# Replacements in an antibody Fv against a FecR domain protein

The starting design is an antibody Fv modelled against strands and loops of a FecR protein domain-containing protein from Rhodospirillales, with VH making most of the contact.

Target: MRLVRNLAILLLFLQSGSAWADDAIGYLKSAEGTTLVMRGEGTMPIAIGDPVFVADLLIVKGSGSMGITFIDNSQLSLGSGSQLKLTSFEFVPKEEKLSFVTELLKGTLLYVSGVIAKLSPDSVSVVTPVATLSVRGTKFLARVDD

Starting design: VH: QVQLVQSGAEVKKPGSSVKVSCKASGGASIDEGISWVRQAPGQGLEWMGWINSAIDKTNYAQKFQGRVIITADESSNTAYMELNSLKSEDTAVYYCAKDNHKIGKRPQERSSEGFGIWGQGTMVTVSS VL: DIVLTQTPLSLPVSLGDQASISCRSSQSLLYSDGNNYLHWYLQKPGQSPKLLIYKASNRASGVPDRFSGSGSGTDFTLKISRVEAEDLGVYFCSQDFEPYRYTFGAGTKLELK

Computed backbone of the complex, before any changes:
């Protein structure tokens, strides 16, 4: 544990004010090959069970793959050479705060619909360098050429 | 054992170029970013630039912009620093270094934890 | 650029002394995440720098507990509670408050009287 920040985080957590422990939007469920996350300024290995957050850049190097399950039960699978930014995710159905926006910079993704897409299909989109793609149906495949 | 191993010392003439290599091994990966730092004789440390081959990004210190080229070869897990138009003031030991980035459990937390891994250094001497 | 000023530039000691080295920053290094992005390194003669303290007060792996870092904002201190021969060398502070705009202090030479 990071000593100084962990003490401050622990104090906030003990006072039930720790929003950071509740901010994960999904978890890595599968990984093959080299799978990385860029969170802030550094890139680091990410493993099965690790959380993902808004603003993360998910990276699959070479011939690998990565699968993520989100807290609305939606799923994303990333194929070889993929880079995906988790741009926006809001899942508060009782307040009608529903959003799932990703930015596919390279490679391929497969999206499998969850609760956000069922309640508000227009709130789910994939942004590419050339277009914003609306998600339709229960499965959606997108690809960005190098 | 995590290592960064650099190429050997070089003697260069003014106006020429030098290319220093930095091979990561023992679990270290250039996909996690590599910085270059130099130290002139009897002087302090000076950051030159950085590459992250996982995202195809480079950043250069303003002082070196236009003279430095940092590249990577992922198949050999090796980074390179090329400094052009050498002058006598470029005589220095050149280090590659790797930040101890740590994945946190908080979304907006910066990952930087300083340069925990350094190459052994490469002496570059520029003499007329 | 953020300027780091170290004092003293030379610190003669006897083995067993307490030593204290200051680093002052031209602007605050306290980031919005609550951390101070100030790090300390030791460079022994003929060797690469080695990380001692990161984010003002955290000891790097394998660093003895006689080393401690403190401070926040613009003023930082590295303390060695009891100097040993292996502690001799040049100590540098560094900052990366702005990502990829690293700067270093000029160094403090810890040497025998």
């Amino acid at each position: 544990m990071r000593l100084v920040r962990n003490l401050a985080i622990l104090l906030l957590f003990l006072q039930s004010g720790s929003a950071w422990a509740d901010d994960a939007i999904g978890y890595l469920k599968s990984a093959e090959g080299t799978t990385l996350v860029m969170r802030g300024e550094g890139t680091m290995p990410i493993a099965i069970g690790d959380p993902v957050f808004v603003a993360d850049l998910l990276i699959v190097k070479g011939s690998g793959s990565m699968g993520i399950t989100f807290i609305d039960n939606s799923q994303l699978s990333l194929g070889s050479g993929s880079q995906l930014k988790l741009t926006s995710f809001e899942f508060v159905p009782k307040e009608e705060k529903l959003s799932f926006v990703t930015e596919l910079l390279k490679g391929t993704l497969l999206y499998v619909s969850g609760v956000i897409a069922k309640l508000s299909p227009d709130s789910v989109s994939v942004v590419t360098p050339v277009a914003t793609l609306s998600v339709r149906g229960t499965k959606f495949l997108a690809r960005v050429d190098d | 054992q995590v290592q960064l191993v650099q190429s050997g010392a070089e003697v260069k003439k003014p106006g020429s170029s030098v290319k220093v290599s930095c091979k990561a091994s023992g679990g270290a990966s250039i996909d996690e970013g590599i910085s270059w730092v130099r130290q002139a004789p009897g002087q302090g440390l000076e950051w030159m630039g950085w590459i992250n081959s996982a995202i195809d990004k480079t950043n250069y210190a303003q002082k070196f912009q236009g003279r430095v080229i940092i590249t990577a070869d992922e198949s050999s897990n090796t980074a390179y620093m090329e400094l052009n138009s050498l002058k006598s003031e470029d005589t220095a030991v050149y280090y590659c270094a790797k930040d101890n980035h740590k994945i946190g459990k908080r979304p907006q937390e910066r990952s930087s934890e300083g340069f925990g891994i350094w190459g052994q250094g490469t002496m570059v001497t520029v003499s007329s | 650029d953020i300027v780091l000023t170290q004092t003293p530039l030379s610190l003669p000691v006897s083995l067993g002394d307490q030593a204290s080295i200051s680093c002052r920053s031209s602007q605050s290094l306290l980031y919005s995440d609550g951390n101070n992005y100030l790090h300390w390194y030791l460079q022994k003669p003929g060797q690469s720098p080695k990380l001692l303290i990161y984010k003002a007060s955290n000891r790097a792996s394998g660093v003895p507990d006689r080393f401690s870092g403190s401070g926040s904002g613009t003023d930082f201190t590295l303390k060695i509670s009891r100097v040993e021969a292996e502690d001799l060398g040049v100590y540098f502070c560094s900052q990366d408050f702005e990502p990829y705009r690293y700067t270093f202090g000029a160094g403090t030479k810890l040497e025998l009287k």

Numbering is sequential along each chain. VH His101, Arg110 and Ser112 gather with VL Pro99 and Tyr100 around target Glu41, a loop residue. VH Ile103 rests on the flanking strands at target Val37, Arg39 and Met44, while VH Asp31 and Glu74 form salt bridges with target Lys61.

All structures and binding outcomes here are predicted rather than measured. Each mutant is made from the parent, the best design so far, and compared with it; only improvements carry forward.

## VH Ala54 to Gly and Ile55 to Leu

The Gly54/Leu55 mutant's predicted affinity sinks far below the parent's. In the parent's CDR-H2, the VH Ala54 backbone hydrogen-bonds to target Gln83, and VH Ile55 lies against target Met38. The mutant has no reliable placement; added flexibility or altered branching may spoil the fit.

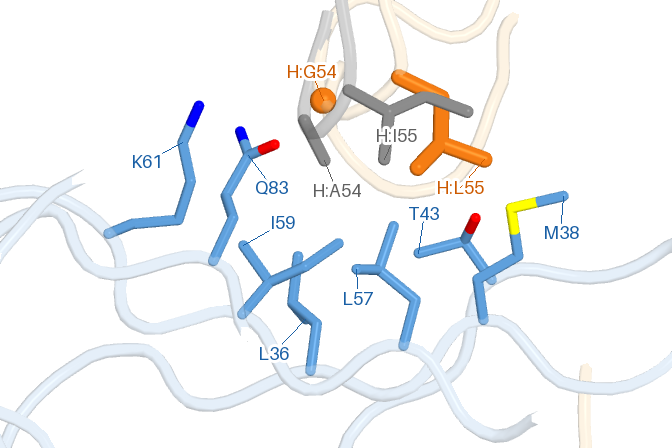
VH Ala54 to Gly and Ile55 to Leu, with old side chains gray, new ones orange and target residues, including Met38 and Gln83, blue. These views use one predicted model apiece and draw its polar contacts as dashes; only those that persist from model to model count as bonds in the text.

## VH Glu32 to Tyr, Lys105 to Leu and Arg106 to Phe

For the Tyr32/Leu105/Phe106 mutant, computed binding is far weaker than the parent's. VH Glu32 originally meets target Pro45, and VH Arg106 leans on target Trp20, which VH Lys105 only grazes. Trading these charges for hydrophobic groups leaves no dependable pose, and the cause is unresolved.

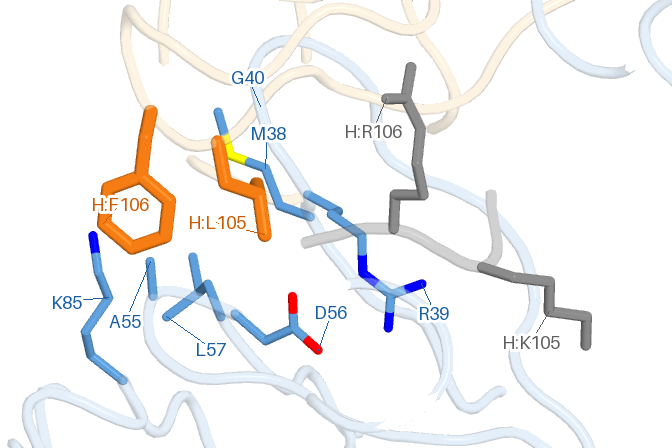
VH Lys105 to Leu and Arg106 to Phe, overlaid on the parent's pose, with target Met38, Arg39 and Asp56.

## VH Ile103 to Thr and Arg106 to Val

Introduced into the parent, Thr103 and Val106 produce a loss in predicted binding. The mutant cannot be placed with confidence. Threonine, smaller and more polar than isoleucine, may cover target Val37 and Met44 poorly, and valine may not reach target Trp20.

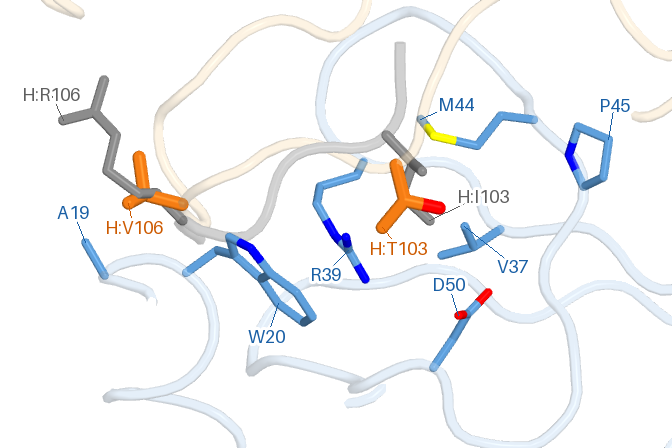
VH Ile103 to Thr and Arg106 to Val, with target Trp20, Val37 and Met44.

## VH Asp31 to Arg and Glu32 to Lys

Here Arg31 and Lys32 sharply lower expected binding. Both reverse a charge in CDR-H1, and no trustworthy pose emerges. Putting a positive group where VH Asp31 pairs with target Lys61 plausibly turns attraction into repulsion.

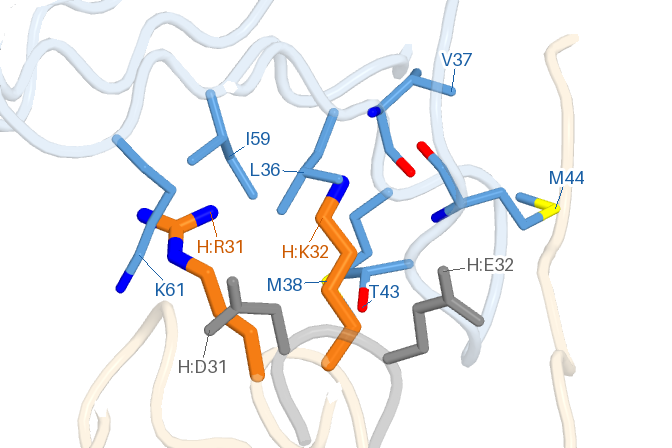
VH Asp31 to Arg and Glu32 to Lys, overlaid on the parent's pose, with target Thr43 and Lys61.

## VH Asp31 to Ile and Ile103 to Phe

Against the target, the Ile31/Phe103 form is predicted to perform better than the parent, and takes its place. VH position 31 gives up its salt bridge and its backbone hydrogen bond to target Thr43, lying instead against target Leu36 and Lys61. VH Phe103 keeps isoleucine's partners, target Val37, Arg39 and Met44. More nonpolar surface at either position may outweigh the losses, which include VH Pro107's contact with target Asp23.

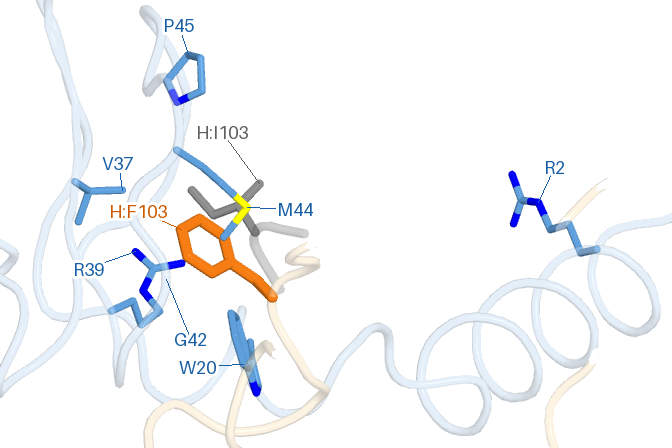
VH Ile103 to Phe, with target Val37, Arg39 and Met44.

## VH Ile55 to Val, Lys102 to Gly and Lys105 to His

The Val55/Gly102/His105 mutant's modelled affinity falls below the parent's. VH Val55 still meets target Met38, and the other replaced positions remain peripheral. VH Phe103, however, loses target Val37, perhaps because the neighbouring glycine loosens CDR-H3.

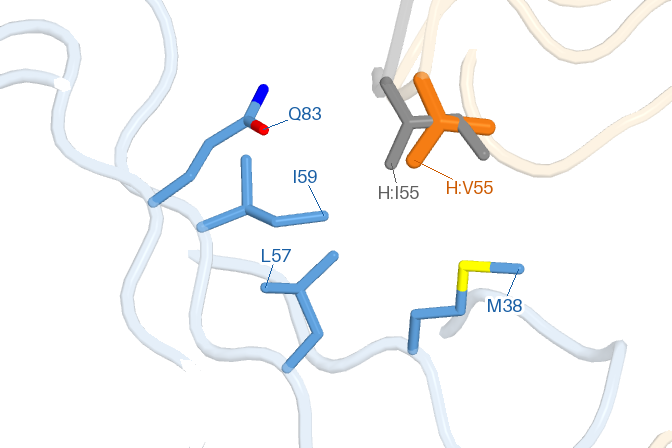
VH Ile55 to Val, with target Met38, Leu57 and Ile59.

## VH Ile31 to Tyr, Glu32 to Gln and Glu113 to Lys

For the Tyr31/Gln32/Lys113 mutant, predicted binding is stronger than the parent's, and all three replacements carry forward. VH Tyr31 keeps target Leu36 and Lys61 and also reaches target Thr34. VH Gln32 only skims the surface, and VH Lys113 makes no lasting contact. The broader ring is a plausible but unisolated contributor, and the gain comes although VH Asp56 loses its salt bridge to target Lys106.

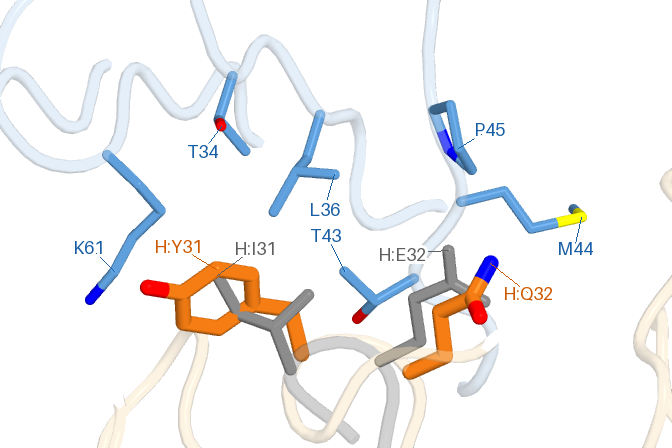
VH Ile31 to Tyr and Glu32 to Gln, with target Thr34, Leu36, Pro45 and Lys61.

## VH Tyr31 to Ile, Phe103 to Ile and Lys105 to Ile

Placed in the parent, these three isoleucines produce a large loss in computed binding. The rings covering target Leu36 and Val37 are gone, and the pose becomes uncertain. Earlier designs accommodate isoleucine at VH 31 or 103, so the combination, or the change at VH 105, may matter.

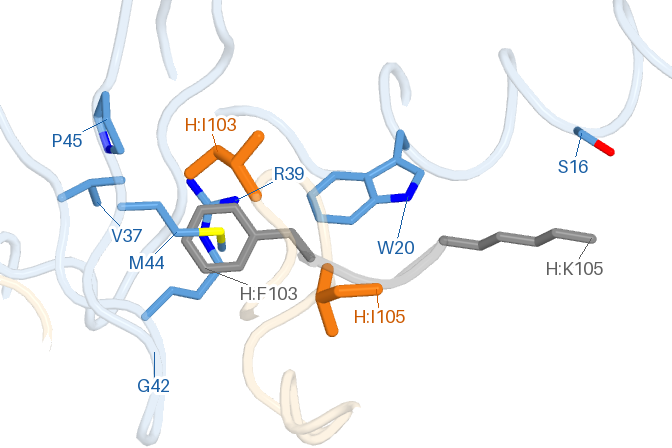
VH Phe103 to Ile and Lys105 to Ile, overlaid on the parent's pose, with target Trp20, Val37 and Met44.

## VH Arg106 to Pro and Arg110 to Tyr

Here Pro106 and Tyr110 greatly lower predicted binding. No convincing placement is found. Tyrosine cannot reproduce the salt bridge from VH Arg110 to target Glu41, and proline may distort CDR-H3 where VH Arg106 brushes target Trp20.

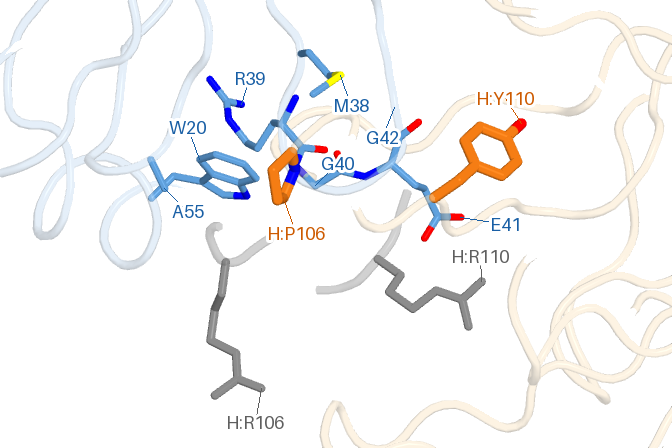
VH Arg106 to Pro and Arg110 to Tyr, overlaid on the parent's pose, with target Trp20 and Glu41.

## VH Tyr31 to His, Lys105 to Asn and Pro107 to Gly

The His31/Asn105/Gly107 form is expected to perform far worse than the parent. VH His31 retains only target Leu36, VH Gly107 gives up proline's contact with target Phe53, and VH Asn105 stays marginal. VH Phe103 also slips off target Val37. A smaller ring and a floppier CDR-H3 could both contribute.

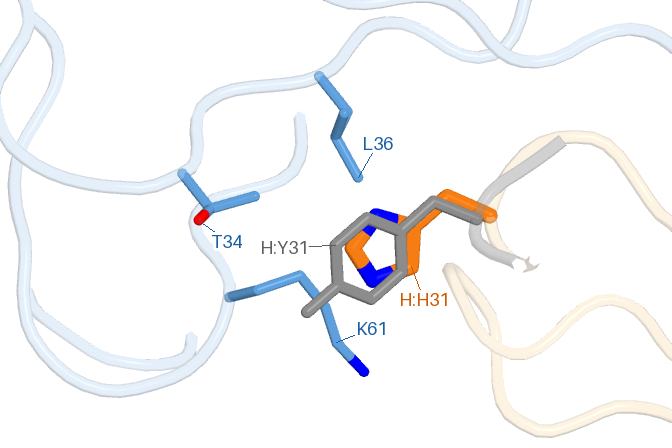
VH Tyr31 to His, with the parent overlaid on the mutant's pose, beside target Thr34, Leu36 and Lys61.

## VH Asn52 to Tyr and Ala54 to Val

The Tyr52/Val54 mutant's computed affinity drops far below the parent's. In the parent, VH Asn52 hydrogen-bonds to target Thr43, and VH Ala54 sits just within reach of target Leu36, Ile59 and Lys61. Larger side chains may crowd this space, though there is no reliable pose to confirm it.

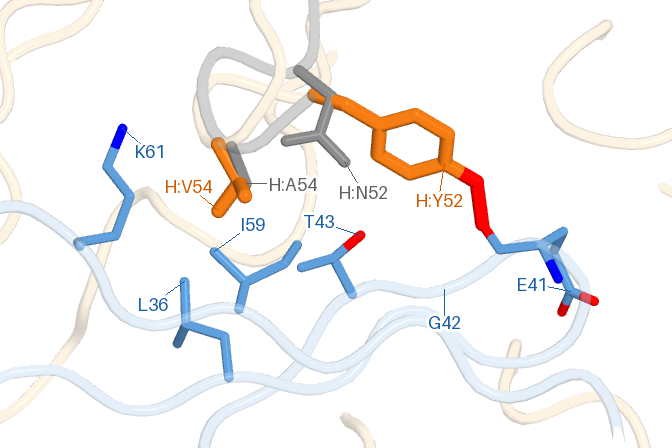
VH Asn52 to Tyr and Ala54 to Val, with target Leu36, Thr43 and Ile59.

## VH Tyr31 to Ile and Lys105 to Arg, VL Tyr100 to Phe

With VH Ile31, VH Arg105 and VL Phe100, modelled binding is far weaker than the parent's. VH Ile31 merely grazes target Leu36, and VH Arg105 finds no steady partner. Lacking the hydroxyl, VL Phe100 loses the hydrogen bond to the target Glu41 backbone and most of its packing there. Losing either tyrosine could account for the drop.

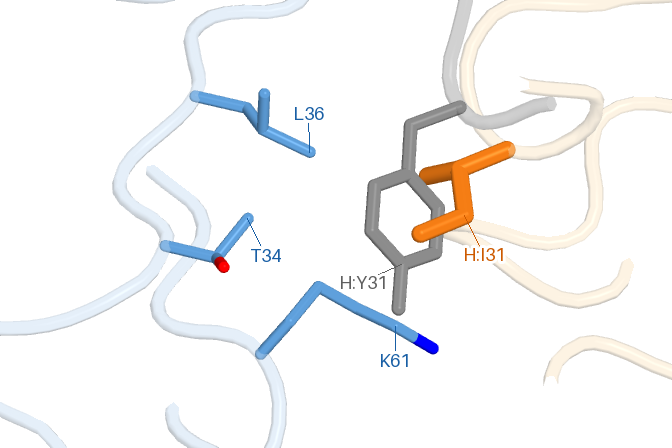
VH Tyr31 to Ile, with target Thr34, Leu36 and Lys61.

## VH Ser53 to Arg, Ala54 to Ile and Pro107 to Arg

Introduced together, Arg53, Ile54 and Arg107 produce a large loss in predicted binding. In the parent, the VH Ser53 backbone bonds to target Lys61, and VH Pro107 rests on target Phe53. The mutant's placement is unresolved; bulk and positive charge near that lysine, or loss of the proline, may be responsible.

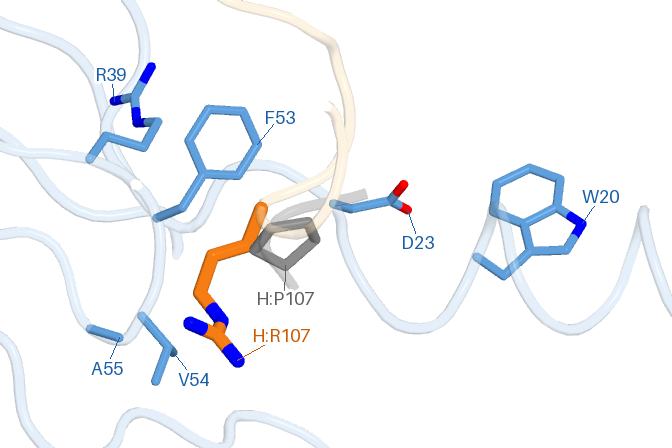
VH Pro107 to Arg, with target Asp23, Arg39 and Phe53.

## VH His101 to Phe, Gly104 to Trp and Arg110 to Lys

Here Phe101, Trp104 and Lys110 lower computed binding. VH Trp104 gains contact with target Arg39, and VH Lys110 keeps the salt bridge to target Glu41. However, VH 101 and 110 no longer lie against that glutamate, and VL Tyr100 loses its hydrogen bond to it. This suggests that charge pairing alone is not enough there.

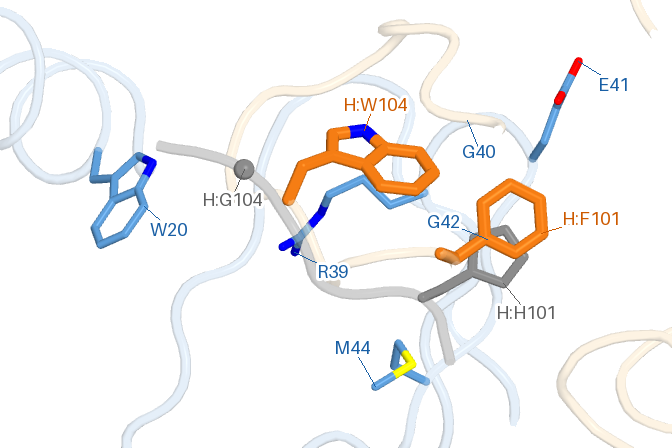
VH His101 to Phe and Gly104 to Trp, with target Arg39, Glu41 and Gly42.

## VH Asn52 to Thr and Arg110 to Tyr

Against the target, the Thr52/Tyr110 form is predicted to fare far worse than the parent. It replaces the side chains that hydrogen-bond to target Thr43 and pair with target Glu41. Both mutants carrying VH Tyr110 lack a dependable pose, which casts suspicion on that replacement without isolating it.

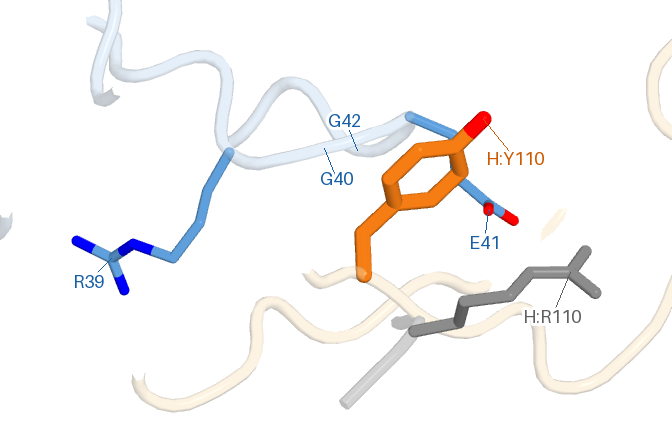
VH Arg110 to Tyr, overlaid on the parent's pose, with target Arg39 through Gly42.

## VH Gly104 to Pro, Glu109 to Ile and Phe115 to Leu

The Pro104/Ile109/Leu115 mutant's predicted affinity rises above the parent's, making it the new parent. Where glycine has no steady contact, VH Pro104 lies against target Arg39 and makes a backbone hydrogen bond to it. VH Ile109 now brushes target Gly40, while VH 115 still has no lasting partner. Elsewhere, VH Asp56 gains salt bridges to target Lys61 and Lys106, and VH Asn52 loses its bond to target Thr43. Proline may steady CDR-H3, though the credit cannot be divided.

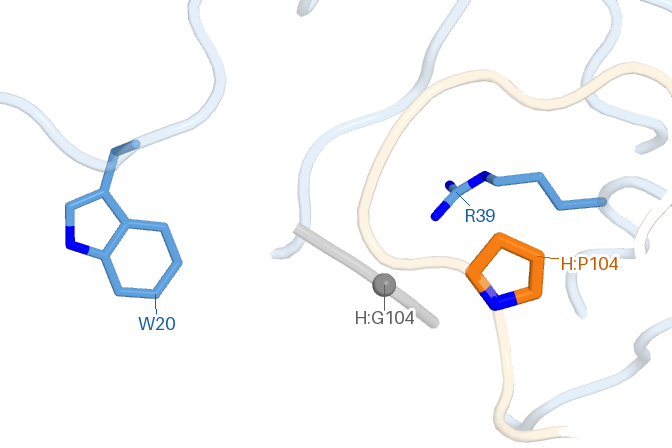
VH Gly104 to Pro, with target Trp20 and Arg39.

## VH Ser53 to Leu and Lys105 to Phe, VL Tyr100 to Phe

With VH Leu53, VH Phe105 and VL Phe100, expected binding is far weaker than the parent's. The replaced positions keep their contacts, so those do not explain the result. The pose shifts, however, and the loss of hydrogen bonds from VH Pro104 to target Arg39 and from VH Ser111 to target Glu41 may contribute.

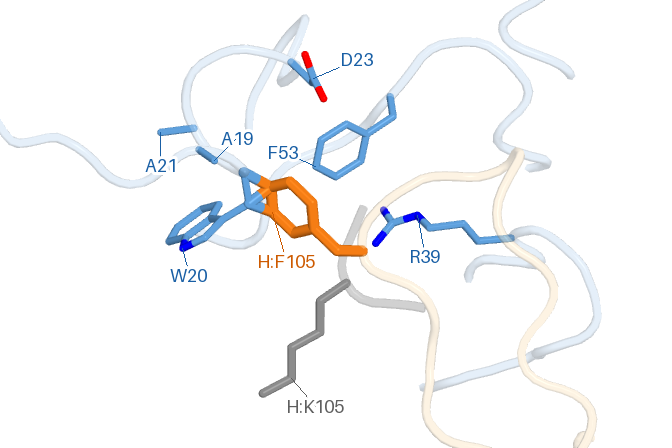
VH Lys105 to Phe, with target Trp20, Arg39 and Phe53.

## The resulting design

The best design is the Pro104/Ile109/Leu115 mutant, which also inherits VH Tyr31, Gln32, Phe103 and Lys113. It is predicted to bind far better than the start, with a confidently modelled interface.

Final design: VH: QVQLVQSGAEVKKPGSSVKVSCKASGGASIYQGISWVRQAPGQGLEWMGWINSAIDKTNYAQKFQGRVIITADESSNTAYMELNSLKSEDTAVYYCAKDNHKFPKRPQIRSSKGLGIWGQGTMVTVSS VL: DIVLTQTPLSLPVSLGDQASISCRSSQSLLYSDGNNYLHWYLQKPGQSPKLLIYKASNRASGVPDRFSGSGSGTDFTLKISRVEAEDLGVYFCSQDFEPYRYTFGAGTKLELK

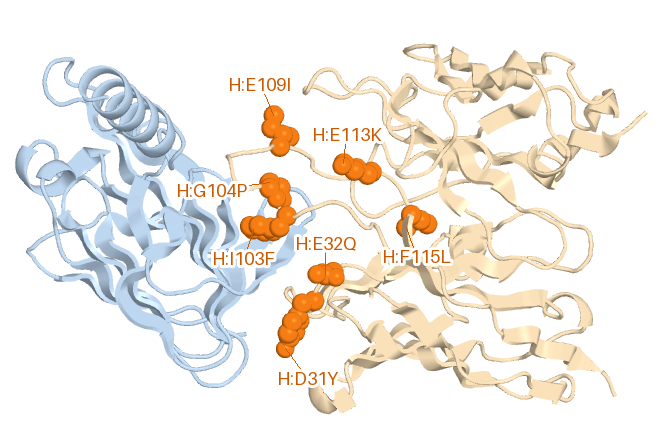
The whole final complex, with the target pale blue, the binder pale orange and side chains that differ from the start as orange spheres.

## What this target wants

The predictions favor a close, polar enclosure of target Glu41 and Gly42: arginine at VH 110 for charge and packing, histidine at VH 101, hydrogen bonds from VH Ser111 and Ser112, and tyrosine at VL 100. On the strands they favor aromatic cover, with VH Tyr31 over target Leu36 and VH Phe103 over target Val37 and Met44. VH Ile55, Pro104 and Pro107 supply nonpolar contact with target Met38, Arg39 and Phe53 respectively. Acidic VH Asp56 and Glu74 complement target Lys61.

They disfavor mutants that put positive charge at VH 31 and 32, bulk at VH 52 to 54, glycine at VH 102 or 107, tyrosine at VH 110 or phenylalanine at VL 100. Because every mutant combines replacements, each single-position preference remains an inference.